# Interface changes in a minibinder against HsaB

The target is HsaB, the reductase subunit of a flavin-dependent monooxygenase from Streptomycetaceae.

Target sequence: MAVDTNRFREFFGSFPTAVAIVTALDERNEPRGFTCNALTAVSAEPPLLSVCVDRRSQTLPALAHSGAFVVHVLAEGAQEASELFAGKSERKFAGRGWKPSSVAQGAPVLADIALAYAECSVVQRVEAGDHWIYIARVDGAAVFPRRPLLYHQRHYRVWSPAGQLTTLAR

Starting binder sequence: SSEEQREKLQELREHIAALDGEDPEEARRMLDSLKRTAAAFAKLAKGEGADTSEFEREADEMFRTADARLAAR

A model of the two together, with the target as the first chain:
């Protein structure tokens, strides 16, 4: 018998993570994106990562169509963007500057909120319960000298150079 | 702006030139990516009020030529 949903979420709430935003273009070249924290390094040679996507995500059709995406590891100060992209707003990209990725089928690059980003081409999709696991080759990457946005115990946090965590308002 | 569009065209030319160094399947995938990037760029520029007619014409010509070169390989 499997654990109930509350216990499952309690367990993963104890696991501190970075926060990511995944973006893609849909078939009409409209930007789509969602927030996740299930980003994993899969392989160095070839360079592969995975992201998990809710089966009900409004971004799934764009991922399926383009076979490519950009995943952004969020920088300190990006908690508002994280919350926006976690919802179902039709205005996620309104008033937000972004640049299409030449290597990821035009997927939006949100460089101003990223600690790092990876431009990816999908190599495999695995259905697993209420999510898809997307395994993708990393075709391009950027890293910036910024501090990460963290997520732990259902709160956004920032890491202090003195080794202390500071809880951010939601 | 006109300057941003000229810079994008030059960037496209450079990426297209690099396709000769790729195997045909990868070159096709990269060319498709450039086409989508150009379309997205033009859409953003139009949304800001820019006239993109010359950019789109020049990009389409580049892609047509690149398609023909790739097909001949």
């Amino acid at each position: 018998m499997a654990v109930d949903t509350n216990r499952f979420r309690e367990f993963f709430g104890s696991f501190p993570t970075a926060v990511a935003i995944v973006t893609a273009l849909d078939e009409r070249n409209e930007p789509r994106g969602f927030t996740c924290n299930a980003l994993t390094a899969v392989s160095a040679e070839p360079p592969l990562l995975s992201v998990c996507v809710d089966r009900r995500s409004q971004t799934l059709p764009a991922l399926a169509h383009s076979g490519a995406f950009v995943v952004h590891v969020l920088a300190e100060g990006a908690q508002e963007a994280s919350e926006l992209f976690a919802g179902k707003s039709e205005r996620k990209f309104a008033g937000r500057g972004w640049k299409p990725s030449s290597v990821a089928q035009g997927a939006p690059v949100l460089a101003d909120i990223a600690l790092a980003y990876a431009e990816c081409s999908v190599v495999q999709r695995v259905e697993a319960g209420d999510h898809w696991i997307y395994i993708a080759r990393v075709d391009g990457a950027a890293v910036f000298p910024r501090r990460p946005l963290l997520y732990h115990q259902r709160h956004y946090r920032v890491w202090s150079p003195a080794g202390q965590l500071t809880t951010l308002a939601r | 702006s006109s300057e941003e569009q000229r810079e994008k065209l030059q960037e496209l030319r450079e990426h297209i030139a690099a396709l000769d160094g790729e195997d045909p399947e990868e070159a096709r995938r990269m060319l498709d990516s450039l086409k989508r990037t150009a379309a997205a760029f033009a859409k953003l520029a139009k949304g800001e009020g820019a006239d993109t007619s010359e950019f789109e014409r020049e990009a389409d010509e580049m892609f047509r030529t690149a398609d023909a070169r790739l097909a001949a390989r």

All structures and binding effects described here are computed predictions, not measurements.

## Design 1

The starting binder, the first incumbent, receives E26->A + R36->F + L44->H and is predicted to bind far more weakly. In the incumbent's second helix, E26 forms a salt bridge with target R137, and L44 rests against target W98. R36 packs against target L25 and Q105 and hydrogen-bonds to target N29 and the D26 backbone. Alanine and phenylalanine side chains cannot supply those polar links, a plausible cause, but the variant has no reliable pose to confirm it.

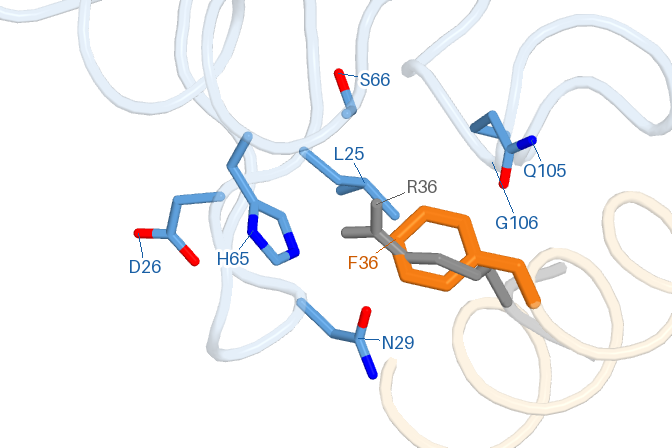
R36->F near target L25, D26, N29 and Q105, with the old side chain gray, the new one orange and target residues blue. Only one of the repeated predictions is pictured each time, with dashes for its possible hydrogen bonds; some don't hold up in repeat predictions, and the text doesn't count them.

## Design 2

With S33->I + K43->Q, predicted binding is much weaker. Binder S33, in the second helix, hydrogen-bonds to the backbone of target loop residues S102 and Q105. Binder K43 pairs with target E30 and bonds to the target R28 backbone. Isoleucine replaces a hydroxyl with bulk, and glutamine removes the charge. Either could matter, as no dependable complex emerges.

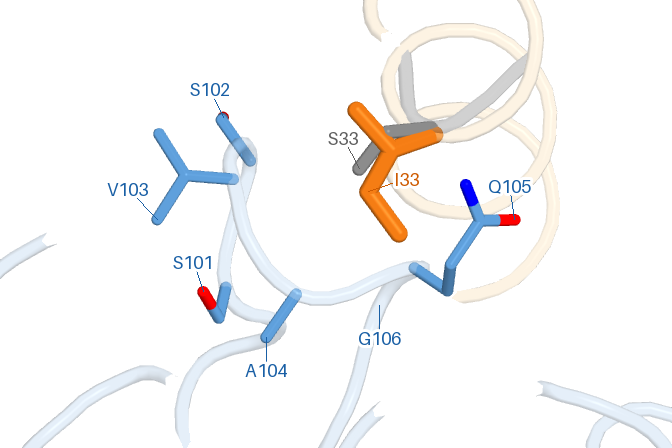
S33->I laid onto the incumbent's pose beside target S101 through G106.

## Design 3

E11->Q + R36->I + K43->L is also predicted to bind far more weakly. E11, in the binder's first helix, only grazes target S102. The other changes put hydrocarbon side chains where the incumbent bonds to target D26, N29, R28 and E30. They are the likelier causes, although the variant's placement is uncertain.

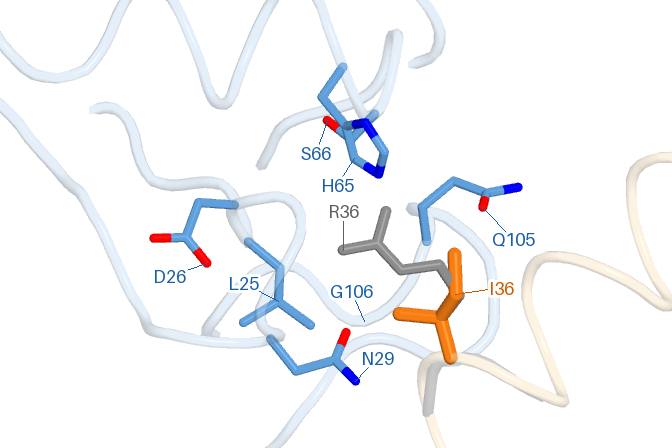
R36->I laid onto the incumbent's pose near target L25, D26, N29 and Q105.

## Design 4

L34->N + T37->V, both in the second helix, sharply weakens predicted binding. Binder V37 packs against target P100 and S102 as threonine does, but loses the hydrogen bond to the target S101 backbone. Since the two side chains are similar in shape, the hydroxyl may be important. However, binder N34 also gives up leucine's faint contact with target S102 and may destabilize the helix.

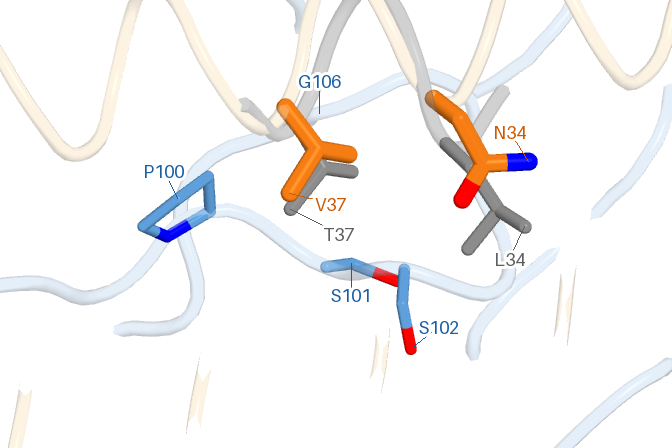
T37->V + L34->N with target P100, S101, S102 and G106.

## Design 5

The binder carrying E11->R + K43->M is expected to bind much more weakly. Methionine approximates lysine's length but can neither pair with target E30 nor donate a hydrogen bond to target R28. With no trustworthy pose, the charge reversal near target S102 cannot be excluded as a contributor.

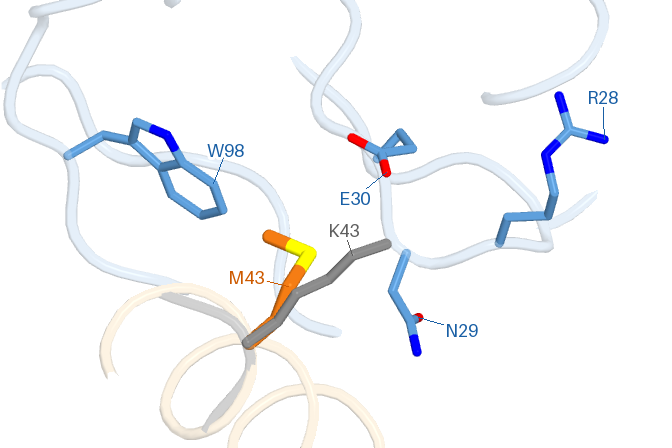
K43->M laid onto the incumbent's pose near target R28, N29, E30 and W98.

## Design 6

Predicted binding falls steeply with R29->N + L44->I. Binder R29, in the second helix, forms a salt bridge with target D139 despite lying near the like-charged target R137, and its backbone bonds to target Q105. Asparagine cannot keep the salt bridge, while isoleucine may fit target W98 differently from leucine. The modelled complex is too uncertain to separate these effects.

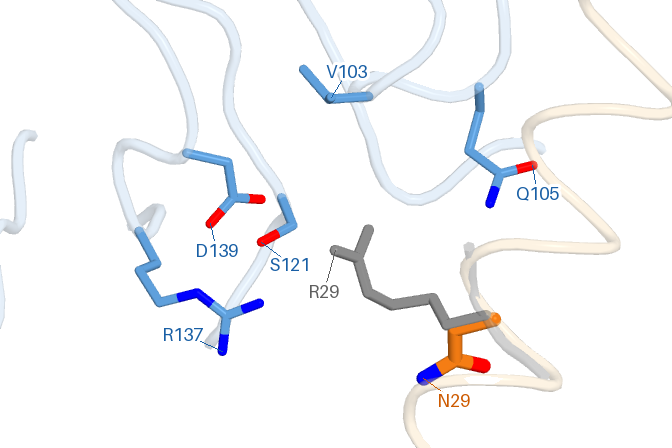
R29->N with target V103, Q105, S121, R137 and D139.

## Design 7

R29->E + R36->L + L44->K yields a design predicted to bind far more weakly. Binder E29 might suit target R137, but would face the like charge of target D139. Leucine cannot reproduce the side-chain hydrogen bonds of binder R36, and lysine brings a charge toward target W98. These remain inferences, because the binder finds no convincing position.

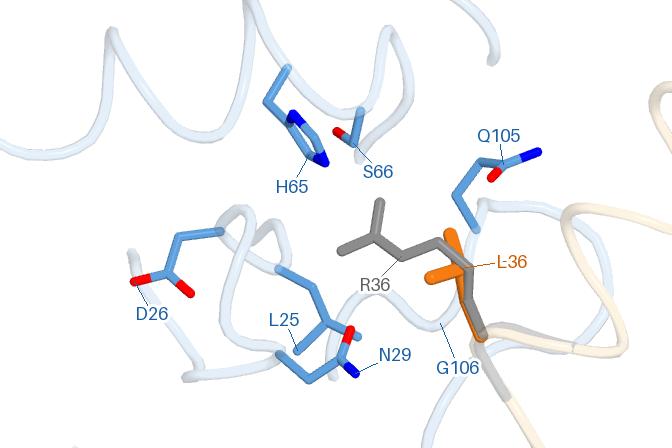
R36->L laid onto the incumbent's pose near target L25, D26, N29 and Q105.

## Design 8

For L34->N + T37->N, the prediction is again much weaker binding, with no reliable pose. Asparagine can hydrogen-bond, but may not match how binder T37 fits against target P100, S101 and S102. Design 4 shares L34->N, so that change could underlie both losses.

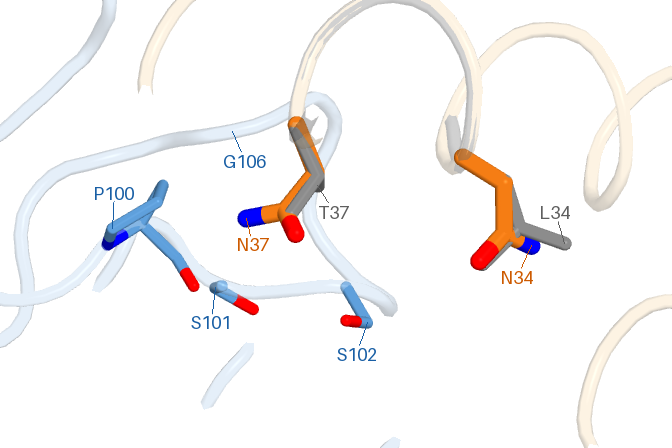
T37->N + L34->N laid onto the incumbent's pose near target P100, S101 and S102.

## Design 9

Combining E26->L + R29->A + L34->F greatly weakens predicted binding. The first two changes remove the charges that complement target R137 and D139 on the target's strand surface. The third enlarges a side chain at the edge of target S102. The missing salt bridges offer the simplest explanation, though the docking is unresolved.

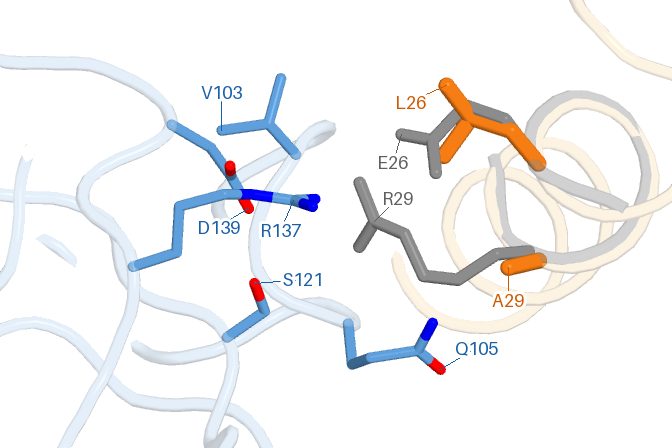
R29->A + E26->L laid onto the incumbent's pose near target Q105, R137 and D139.

## Design 10

H15->N + D32->N is predicted to bind more tightly and becomes the incumbent. Binder position 15, in the first helix, brushes target S102 before and after. In the second helix, D32 has only marginal contact with target Q105, whereas N32 hydrogen-bonds to it. An amide can both donate and accept hydrogen bonds, which suits a glutamine partner. This bond may explain the gain, although neither change is tested alone.

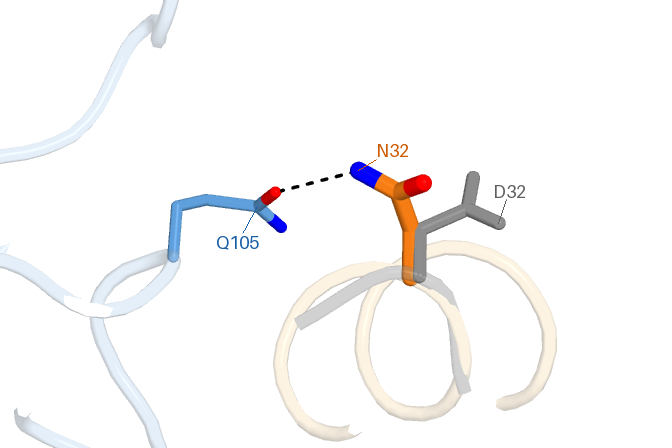
D32->N beside target Q105.

## Design 11

Adding A40->V + K43->R + L44->Q tightens predicted binding further, and all three changes are carried forward. Toward the end of the binder's second helix, A40 packs only against target P100, while the larger V40 also reaches target L25, N29 and W98. R43 keeps the salt bridge with target E30, shifts its hydrogen bond from the target R28 backbone to that of N29, and packs against that residue. Q44 trades packing on target W98 for a hydrogen bond to its backbone. Fuller packing with the charge preserved probably helps, but the individual contributions are unknown.

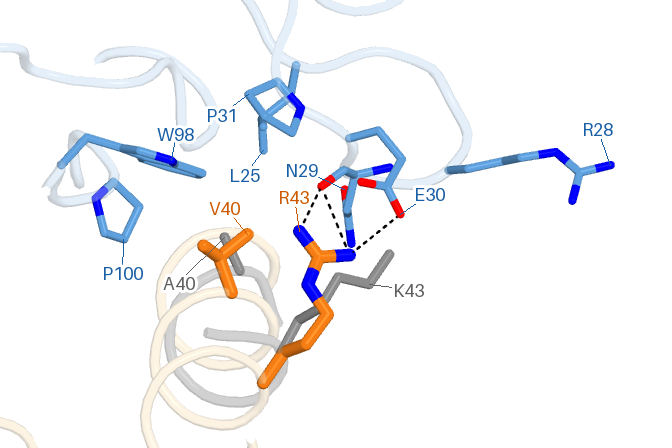
K43->R + A40->V near target L25, R28, N29, E30, W98 and P100.

## Design 12

E22->M + M30->R + G47->E leaves predicted binding about the same, and the incumbent stays. Binder positions 22, in a loop, and 47, in the second helix, make no lasting target contact in either form. Binder R30 gains packing against target V103, while binder T37 loses its packing against target S102. The two effects may offset each other.

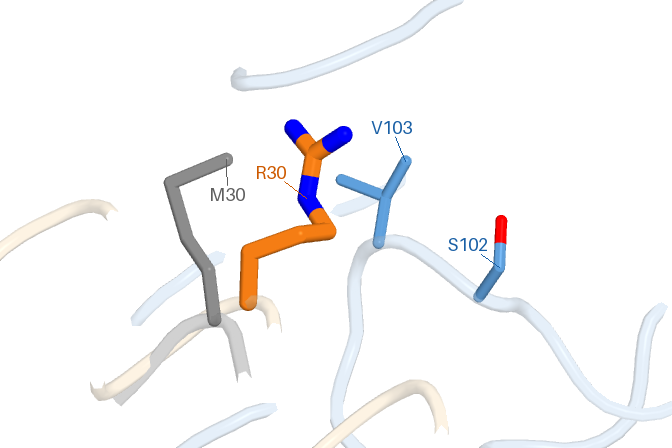
M30->R with target S102 and V103.

## Design 13

R36->A + A39->L + F41->Y, all in the second helix, is predicted to bind far more weakly. The incumbent's R36 hydrogen-bonds to target D26, N29 and S66, whereas A36 makes none of these bonds and only skims target L25, Q105 and G106. Binder N32 also loses its bond to target Q105, and Y41 lacks phenylalanine's light contact with target P100. Binder L39 now packs against target N29, and binder S33 gains contact with target V103, but these apparently fail to compensate. Losing the arginine is the likeliest cause.

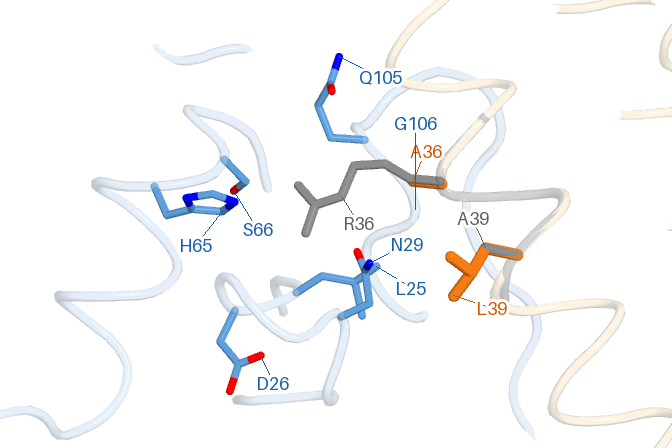
R36->A + A39->L near target L25, D26, N29, S66 and Q105.

## Design 14

Much weaker binding is predicted for E26->W + R43->A. The changes eliminate the side chains that form salt bridges with target R137 and E30, at opposite ends of the binding helix. Alanine is also too short to replace arginine against target N29. No credible pose is available to show which loss matters more.

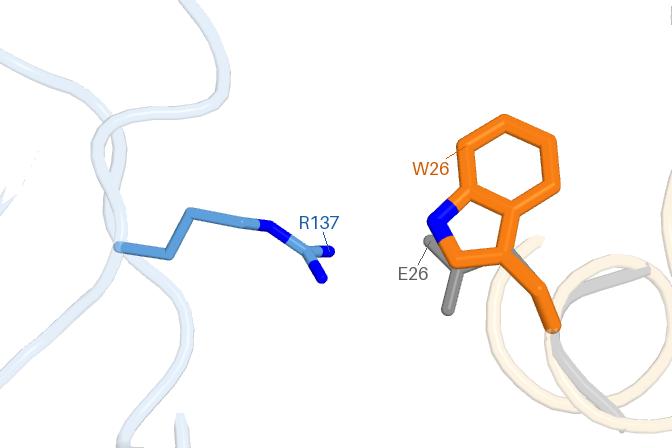
E26->W laid onto the incumbent's pose beside target R137.

## Design 15

D23->S + M30->R is predicted to bind about as tightly as the incumbent and is not retained. Neither binder position 23, in the loop, nor position 30 contacts the target consistently, before or after. The contact between R30 and target V103 seen in design 12 does not recur, suggesting that it is marginal.

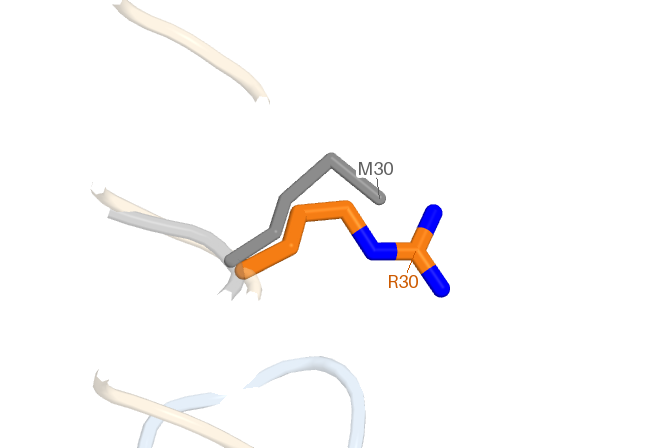
M30->R, with no target residue close enough to be drawn.

## What the predictions favor

The best binder is design 11, which carries H15->N + D32->N + A40->V + K43->R + L44->Q. It has a confidently modelled interface and is predicted to bind far more tightly than the starting design.

Final binder sequence: SSEEQREKLQELRENIAALDGEDPEEARRMLNSLKRTAAVFARQAKGEGADTSEFEREADEMFRTADARLAAR

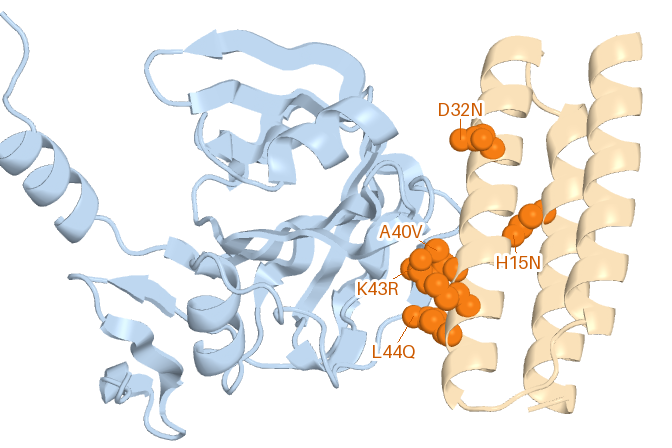
The final complex, with the target pale blue, the binder pale orange and side chains that differ from the start shown as orange spheres.

The predictions favor a binding helix with complementary charges: binder E26 against target R137, binder R29 against target D139, and binder R43 against target E30. In the middle, they favor binder R36, whose long side chain both packs and donates hydrogen bonds. Small hydroxyl side chains at binder positions 33 and 37 suit the exposed backbone of target S101, S102 and Q105.

The improved designs add amides at binder positions 32 and 44, which bond to target Q105 and the W98 backbone. A compact hydrophobic valine at binder position 40 fills the space beside target L25, W98 and P100. Binder positions 22, 23, 30 and 47 appear tolerant but offer no evident gain.

The predictions argue against removing or reversing the charges at binder positions 26, 29, 36 and 43, or replacing the hydroxyls at 33 and 37. Every design that does so is expected to bind far more weakly, although each carries several changes, so no single residue is shown to be indispensable.